# Reading a minibinder's interface with a cupin protein

The target is a cupin domain-containing protein from Longimicrobium sp., possibly a single domain of it: MKRLSADPPAARAERPSTAVLHDEANVRVIAFHLLPGQQVPPHHSAGTVLVHVVSGTGTLRGDGAEETLGPGESAVYAPGETHSIQCGEGGPLHFLAIISPRPG

The starting design is an 80-residue minibinder: DELFEEIKRKALAFYVKVGNKEIRFYNAQEDIRKIFLKIARLLRKYPNATLNVEPYGEDVTPEEAERIKKEFKRKLKKYQ

A model of the two together, with the target as the first chain:
């Protein structure tokens, strides 16, 4: 059993910050910390991506869908589904991206 | 080109800093060959410009991005 950090990586003014919390063949876990005005721009992954919001609010966009998520809420992106995550205006966004299997 | 094919599979951001300005390219949104040529022109026009490469998605690690940055810079030097 490996306990993962509940603290977000230190925020950056110029762009989102990230930390790799766990990385193995079956699963990768990355923490993201965004400030208002920041986004993770549209992209896709070969694996399934679960996004779990730890704190703050974010607008998640997928194929034909847009959802605003708050703490404890999650969304799943299908393999190859284009996605983006926009930090809400009310404060910092901390979320986990869990991808399975690991790309590469 | 093996490097360009690798980059196409990864969500990488290319940051070119020119003075106090930063020009950003995202490879998932624009063809990597076009990004390469634009960066080559910027570095020729602005000798003090710097290039950084970072992951912006979940599918690439900082270590992979650092390796790709070094190879990309090496390719740019040969192009000039």
């Amino acid at each position: 059993m490996k306990r993962l950090s509940a603290d977000p990586p230190a925020a950056r003014a110029e762009r989102p910050s990230t930390a790799v919390l766990h990385d193995e063949a079956n699963v990768r876990v990355i923490a993201f910390h965004l400030l208002p005005g920041q986004q993770v721009p549209p992209h896709h992954s070969a694996g399934t991506v679960l996004v779990h919001v730890v704190s703050g609010t974010g607008t998640l966009r997928g194929d034909g869908a847009e959802e605003t998520l708050g703490p404890g809420e999650s969304a799943v992106y299908a393999p190859g589904e284009t996605h983006s995550i926009q930090c809400g205006e009310g404060g910092p966004l901390h979320f986990l991206a869990i991808i399975s299997p690991r790309p590469g | 080109d093996e490097l360009f094919e690798e980059i196409k599979r990864k969500a990488l951001a290319f940051y070119v800093k020119v003075g106090n300005k930063e020009i950003r390219f995202y490879n998932a949104q624009e063809d990597i060959r076009k990004i390469f040529l634009k960066i080559a022109r910027l570095l020729r026009k602005y000798p003090n410009a710097t290039l950084n490469v970072e992951p912006y998605g979940e599918d690439v690690t900082p270590e992979e991005a650092e390796r790709i940055k070094k190879e990309f810079k090496r390719k740019l030097k040969k192009y000039q």

The site has a charged edge, where the target's Arg12, Glu14 and Arg15 meet the binder's strands. Nearby, the target's Pro41, Pro42 and His43 form a loop that binder residues Ala11, Tyr26, Ala28 and Tyr56 lean against. A binder loop also reaches into a pocket lined by the target's His43, His83, Val49 and Ile99, with Arg28 at the rim.

Every structure and outcome here is computed, and none is measured. Each round mutates the parent, meaning the best design so far.

## The charged edge

Q: If the parent acquires Y15N, R24L and E54M, which way does binding move?

A: Sharply downward, the prediction says. In the parent, Tyr15 packs against the target's Arg15, Arg24 hydrogen-bonds to the backbone of the target's Glu14, and Glu54 forms salt bridges with the target's Arg12 and Arg15. The variant has no reliable modelled complex. With these strand positions changed together, none can be blamed alone, and the parent stays.

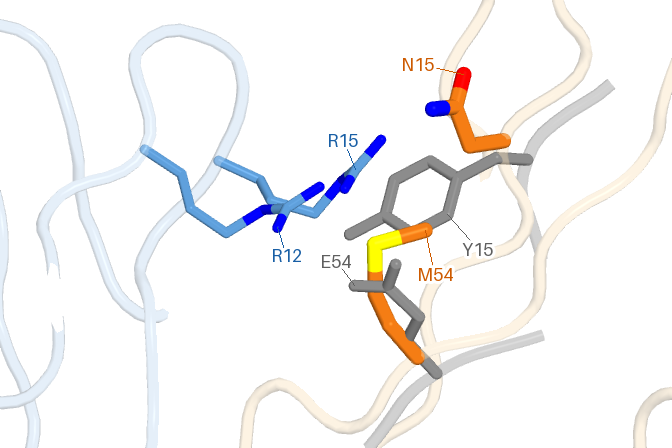
E54M and Y15N beside the target's Arg12 and Arg15, with old side chains in gray, new ones in orange and target residues in blue. Dashes in these pictures mark polar contacts in a single prediction; the text counts only contacts that most of the models share.

Q: Does E54T strengthen binding to the target?

A: No, predicted binding gets far weaker, and the binder finds no convincing placement. Threonine is short and neutral, so it cannot replace the binder's Glu54 in salt bridges to the target's Arg12 and Arg15. That pairing appears to be an anchor, and the parent keeps it.

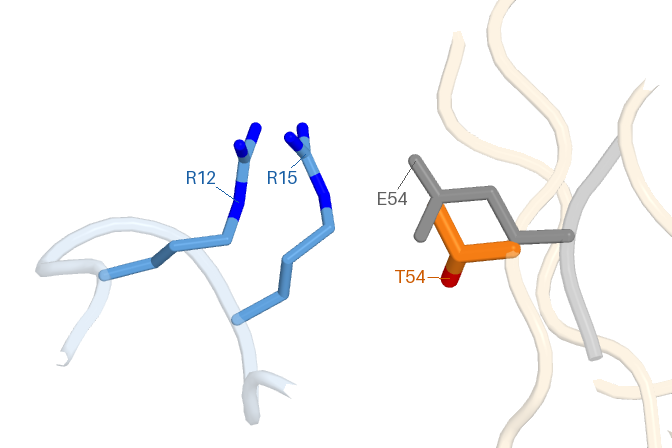
E54T next to the target's Arg12 and Arg15.

Q: Does the N52D variant enhance binding?

A: Yes, it enhances predicted binding. The binder's Asn52, on the same strand as Glu54, has no consistent target contact. Aspartate adds a negative charge at nearly the same size and forms a salt bridge with the target's Arg15, the likely source of the gain. Elsewhere, the binder's Pro62 settles against the target's Val20, while its Glu22 comes near the like-charged target Glu14. N52D joins the parent.

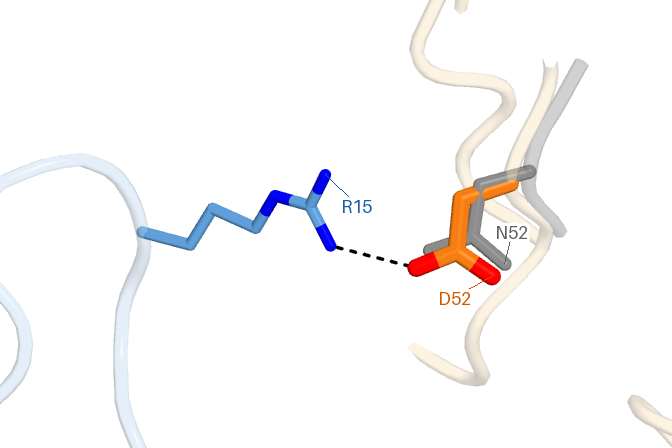
N52D and the target's Arg15.

Q: Is the Y15R variant better, worse or a tie?

A: Far worse, as modelled. The binder's Tyr15 offers an aromatic ring for the target's Arg15 to rest against. Arginine removes the ring and probably sets positive charge against positive charge. No dependable complex emerges, so tyrosine stays.

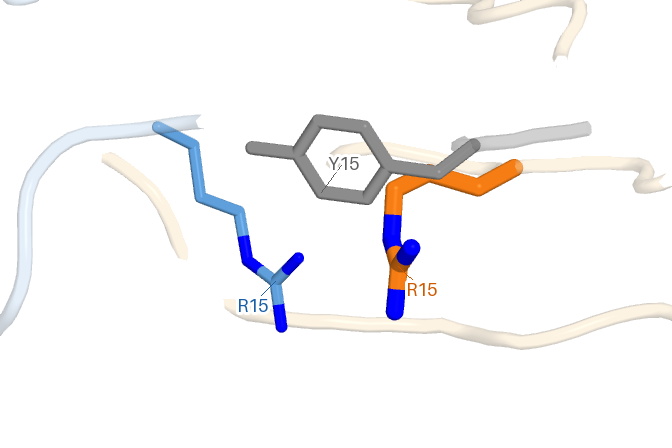
Y15R beside the target's Arg15.

## The rim and nearby positions

Q: What is the best estimate for E22Q, D59N and P62D together: do they strengthen, weaken or preserve binding?

A: They weaken it greatly, by this computed estimate. In the parent, Glu22 makes a salt bridge with the target's Arg15, despite sitting near its Glu14. The binder's Asp59 packs against the target's Pro103, and its Pro62, in a helix, against Val20. The mutations remove negative charges and put a new one at a hydrophobic contact. With no trustworthy complex, their effects cannot be separated, and the parent is unchanged.

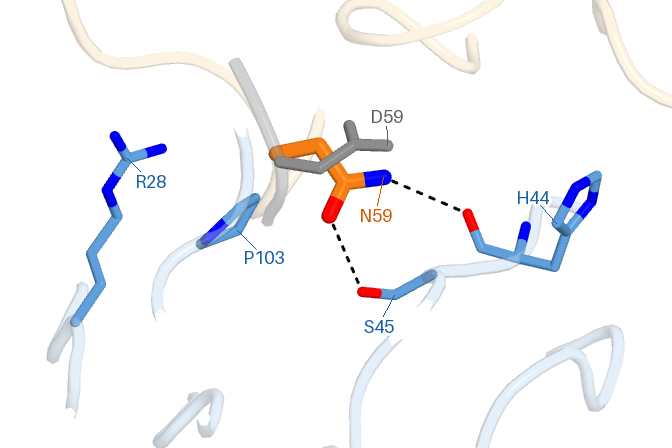
D59N among the target's Arg28, His44, Ser45 and Pro103.

Q: Is T61L likely to hurt the interaction?

A: No, it is predicted to help. The binder's Thr61, in a loop, only grazes the target's Asp23 and Arg28. Leucine reaches farther and packs against Arg28, whose long side chain offers a greasy surface as well as a charge. The binder's Asp59 also gains a backbone hydrogen bond to Arg28, and its Glu22 packs against the target's Arg15. A snugger rim plausibly explains the gain, and T61L is carried forward.

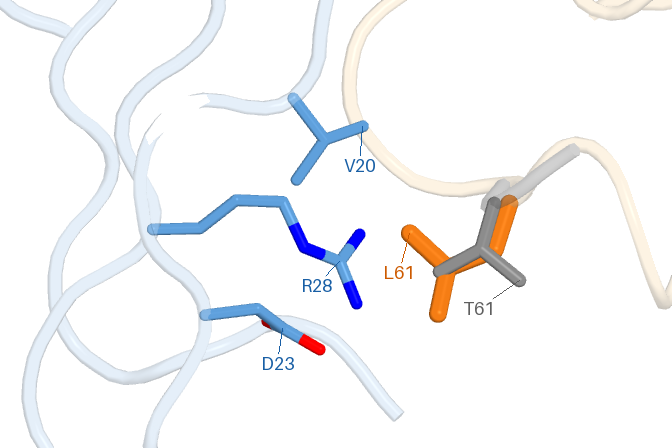
T61L with the target's Val20, Asp23 and Arg28.

Q: Suppose the parent picks up R9G. Which direction does binding move?

A: Upward, most likely, according to the model. The binder's Arg9, in a loop, has no lasting target contact, and glycine merely brushes the target's His44. The contacts do not explain the gain, though extra backbone freedom or the loss of a positive charge might. Gly9 enters the parent.

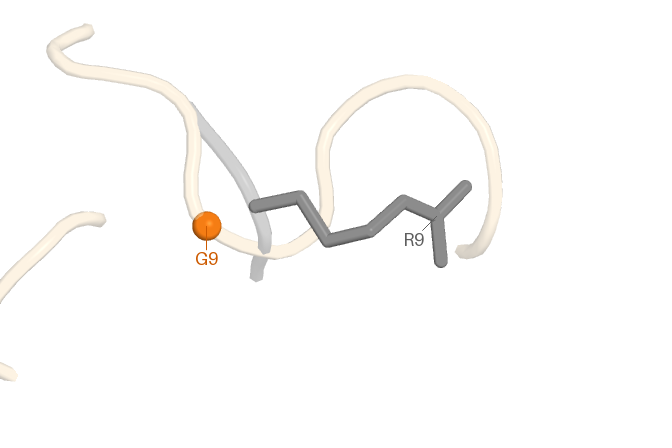
R9G, with no target residue close enough to be drawn.

Q: Does G9K strengthen binding?

A: No, binding is expected to get weaker. Lysine loses the binder's faint touch on the target's His44 and makes no stable contact of its own. Both long, positive residues trail glycine here, but whether size, charge or backbone shape is responsible remains open. Glycine stays.

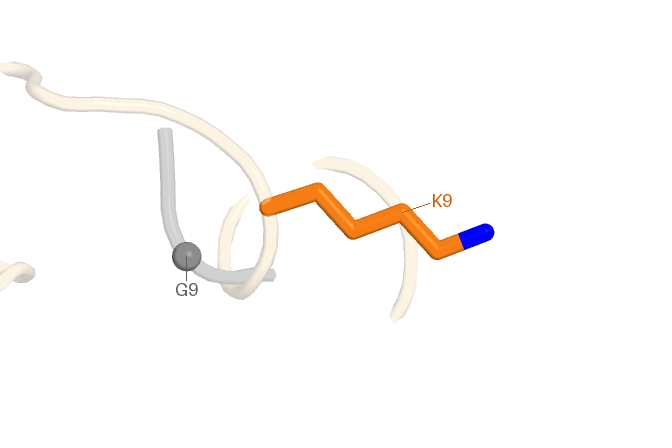
G9K, with no target residue near enough to show.

Q: Does the R24K variant enhance binding?

A: No, predicted binding is essentially unaltered. On the binder's strand, lysine keeps both arginine's positive charge and its hydrogen bond to the backbone of the target's Glu14, so it seems to do the same job. In the pocket, the binder's Glu58 gains a hydrogen bond to the target's Ser45 and loses packing against His43. The parent keeps Arg24.

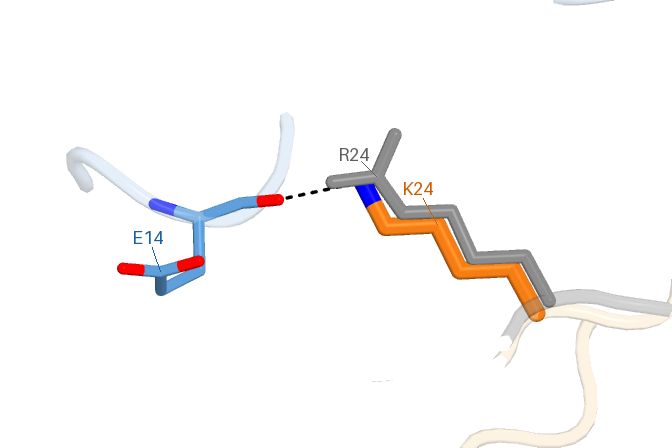
R24K and the target's Glu14.

Q: How should we tag L61Q: better, worse or tie?

A: Worse, by prediction. In the current parent, Leu61 packs against the target's Val20, Asp23 and Arg28. Glutamine keeps the Arg28 contact and hydrogen-bonds to Asp23, but gives up the rest of the packing. Since threonine also trails leucine, this patch seems to reward hydrophobic coverage more than a polar bond. Leucine remains.

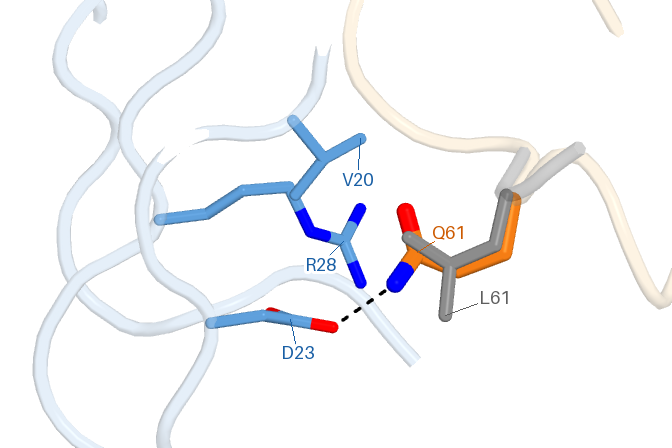
L61Q against the target's Val20, Asp23 and Arg28.

## The histidine pocket and its neighboring loop

Q: Would you estimate that E58S strengthens, weakens or preserves binding?

A: Weakens, by the model's estimate. The binder's Glu58 extends from its loop to hydrogen-bond with the target's His43 and His83, packing against both and against Val49 and Ile99. Serine retains only the Ile99 contact and the backbone hydrogen bond to the target's Arg28. It looks too short to reach the histidines, and is not kept.

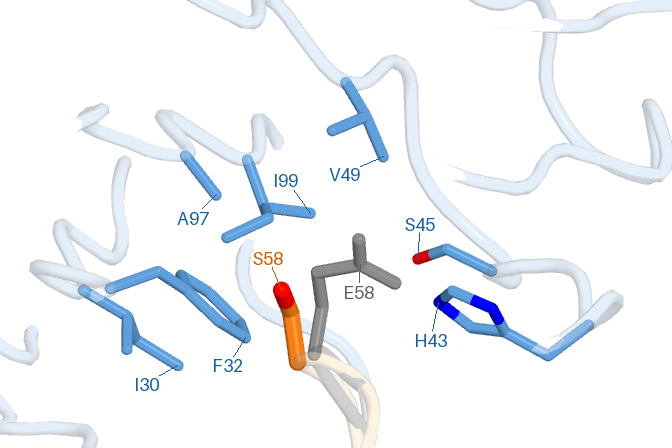
E58S amid the target's Ile30, Phe32, His43, Ser45, Val49, Ala97 and Ile99.

Q: Could you tell me whether Q29E is likely to hurt the interaction?

A: No, the predicted interaction stays about the same. The binder's Gln29, in a loop, lightly touches the target's Pro41 and Pro42, and glutamate packs against Pro42. The side chains are similar in shape and the new charge finds no partner, which may explain the tie. Gln29 stays.

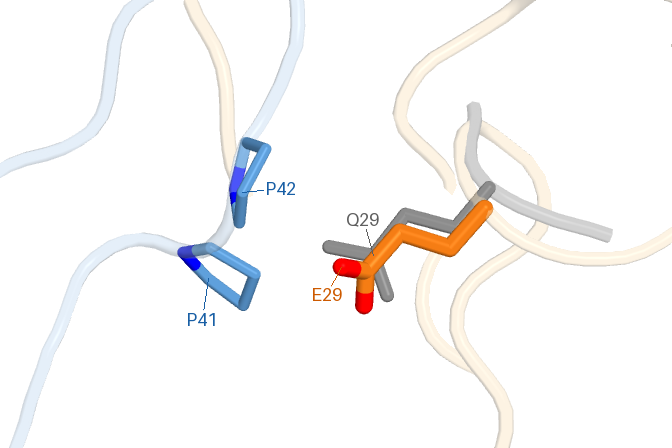
Q29E near the target's Pro41 and Pro42.

Q: If the parent takes on E58Q, where does binding go?

A: Downward, most likely, in the prediction. Glutamine preserves the binder's hydrogen bonds to the target's His43, His83 and Arg28, and its packing against Val49 and Ile99. It loses the packing against the histidines, and the negative charge. Because the shape barely changes, the carboxylate itself probably matters. Glu58 is retained.

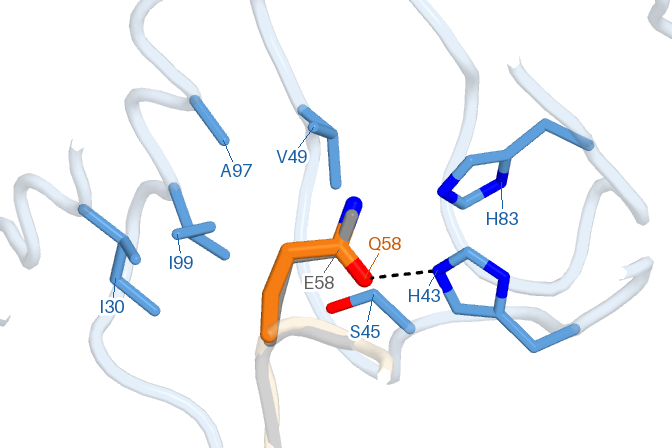
E58Q with the target's Ile30, His43, Ser45, Val49, His83, Ala97 and Ile99.

Q: Does E58K strengthen the binder's hold?

A: No, modelled binding gets far weaker. Lysine still hydrogen-bonds to the target's His43 and His83, and adds packing against its Ile30, Phe32 and Ala97. It no longer packs against the histidines, however, and the binder's Pro62 leaves the target's Val20. Negative beats neutral here and positive fares worst, suggesting that charge counts for more than extra contact. The parent stands.

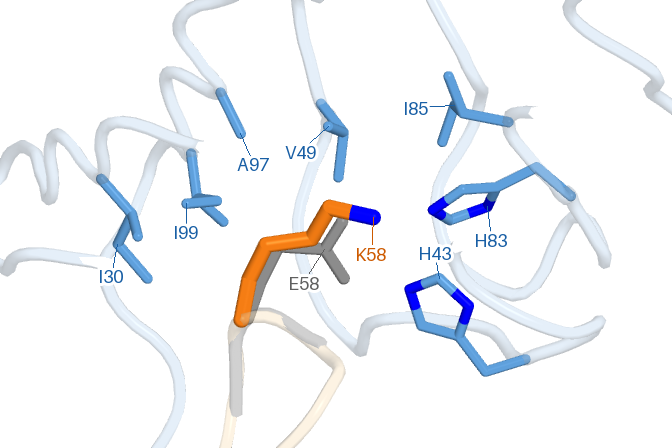
E58K with the target's Ile30, His43, Val49, His83, Ile85, Ala97 and Ile99.

## The binder's strands and loops

Q: Does the D52R variant enhance binding?

A: No, it reduces predicted binding. The binder's Asp52 packs against the target's Arg15 and forms a salt bridge with it, whereas arginine brings a like charge close. The binder's Glu54 also loses its bridge to Arg15, while Glu58 and Pro62 lose packing against the target's His83 and Val20, respectively. Repulsion seems to unsettle the wider interface, and Asp52 stays.

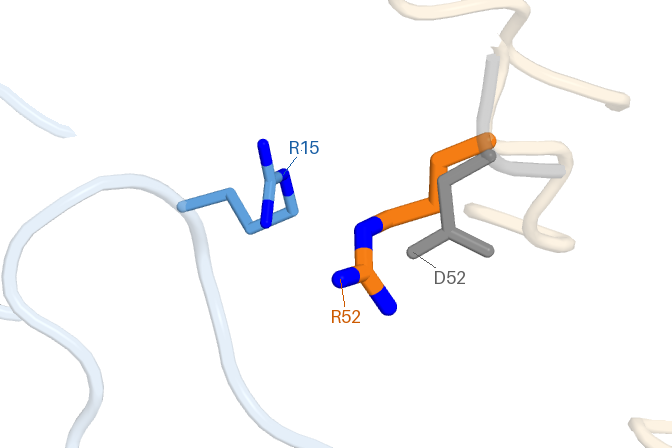
D52R beside the target's Arg15.

Q: Which tag fits R24K, E30S and R44K together: better, worse or tie?

A: Better, as computed. The binder's Lys24 keeps the hydrogen bond to the backbone of the target's Glu14. Binder positions 30, in a loop, and 44, in a helix, make no regular target contact before or after. Elsewhere, the binder's Gln29 gains packing against the target's Pro42 and a hydrogen bond to Thr82, and its Glu58 trades packing against the histidines for the target's Ile30. R24K alone is a tie, so the gain may be indirect, but no single mutation can claim it. All three enter the parent.

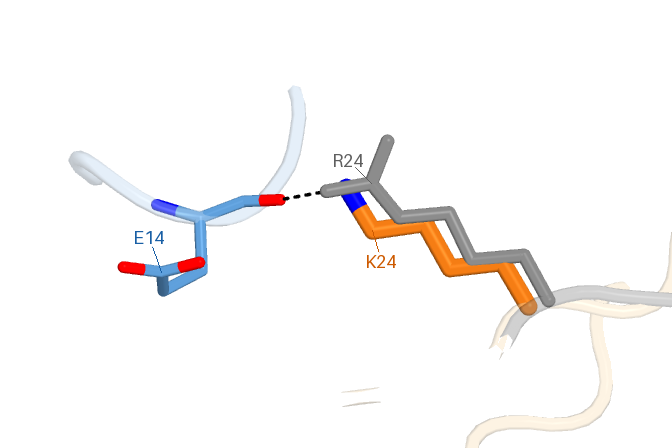
R24K next to the target's Glu14.

Q: What is your estimate for Y15D, Y56S and G57L together: stronger, weaker or preserved binding?

A: Much weaker, by prediction, with no credible complex. In the parent, Tyr15 rests against the target's Arg15, Tyr56 lies against its Pro41 and His43, and Gly57 skims its Ile30, Phe32 and His43. Losing the rings could strip away packing, and leucine could crowd the pocket entrance, but this round cannot distinguish those effects. None is kept.

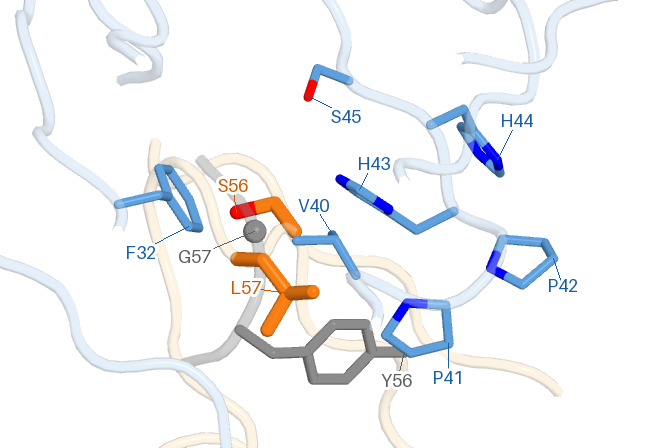
G57L and Y56S with the target's Phe32, Val40, Pro41, Pro42, His43, His44 and Ser45.

Q: Is Y15D on its own likely to hurt the interaction?

A: Yes, it is predicted to hurt badly. Aspartate swaps the binder's ring packing against the target's Arg15 for a salt bridge. The binder's Asp59 gains contacts with the target's Ser45 and Arg28, but its Gln29 loses the target's Thr82 and its Glu58 loses the target's Ile30. Since both charges fare poorly at position 15, the ring is probably what matters, especially with other binder acids already serving Arg15. Tyr15 stays.

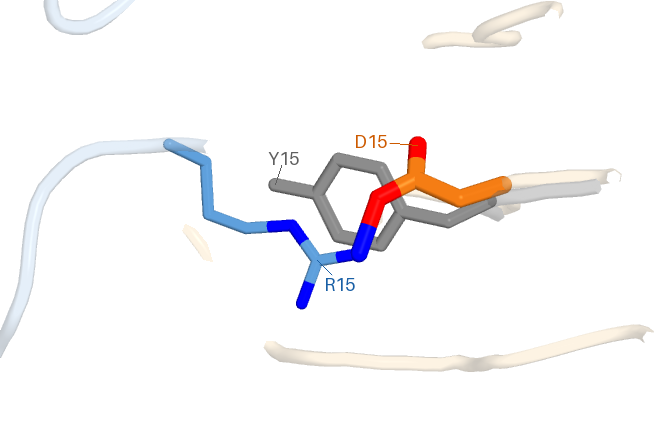
Y15D and the target's Arg15.

## What this target wants

The best design carries R9G, R24K, E30S, R44K, N52D and T61L. It is predicted to bind far better than the start, with a confidently modelled interface.

Its sequence is: DELFEEIKGKALAFYVKVGNKEIKFYNAQSDIRKIFLKIARLLKKYPNATLDVEPYGEDVLPEEAERIKKEFKRKLKKYQ

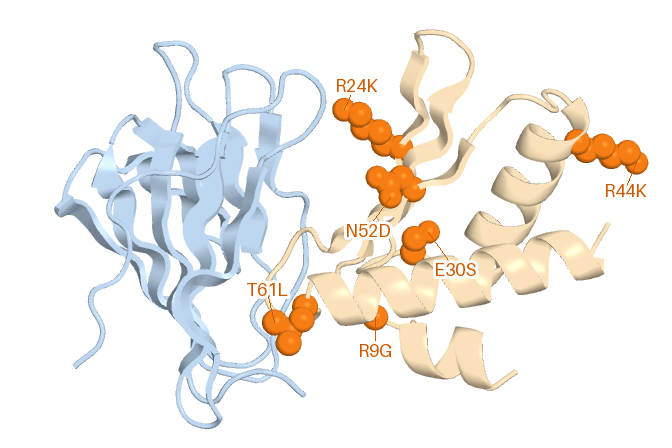
The whole final complex, with the target in pale blue, the binder in pale orange and side chains that differ from the start as orange spheres.

At the charged edge, the predictions favor acids at binder positions 52 and 54 and a tyrosine at 15, all gathered around the target's Arg15, with Glu54 also reaching Arg12. The binder's Glu22 joins that cluster, though it is never tested alone. Either arginine or lysine at binder position 24 serves the backbone of the target's Glu14.

In the pocket, they favor glutamate at binder position 58, with the length and charge to suit the target's His43 and His83. At the rim, they favor leucine at 61, covering the target's Val20, Asp23 and Arg28. Glycine is preferred at binder position 9, for unclear reasons. The binder's Tyr26 and Tyr56 pack against the target's Pro41, although their individual worth is untested.

The predictions argue against positive charge at binder positions 9, 15, 52 and 58, against neutral replacements for Glu54 or Glu58, and against trading the packing of Tyr15 or Leu61 for a salt bridge or hydrogen bond.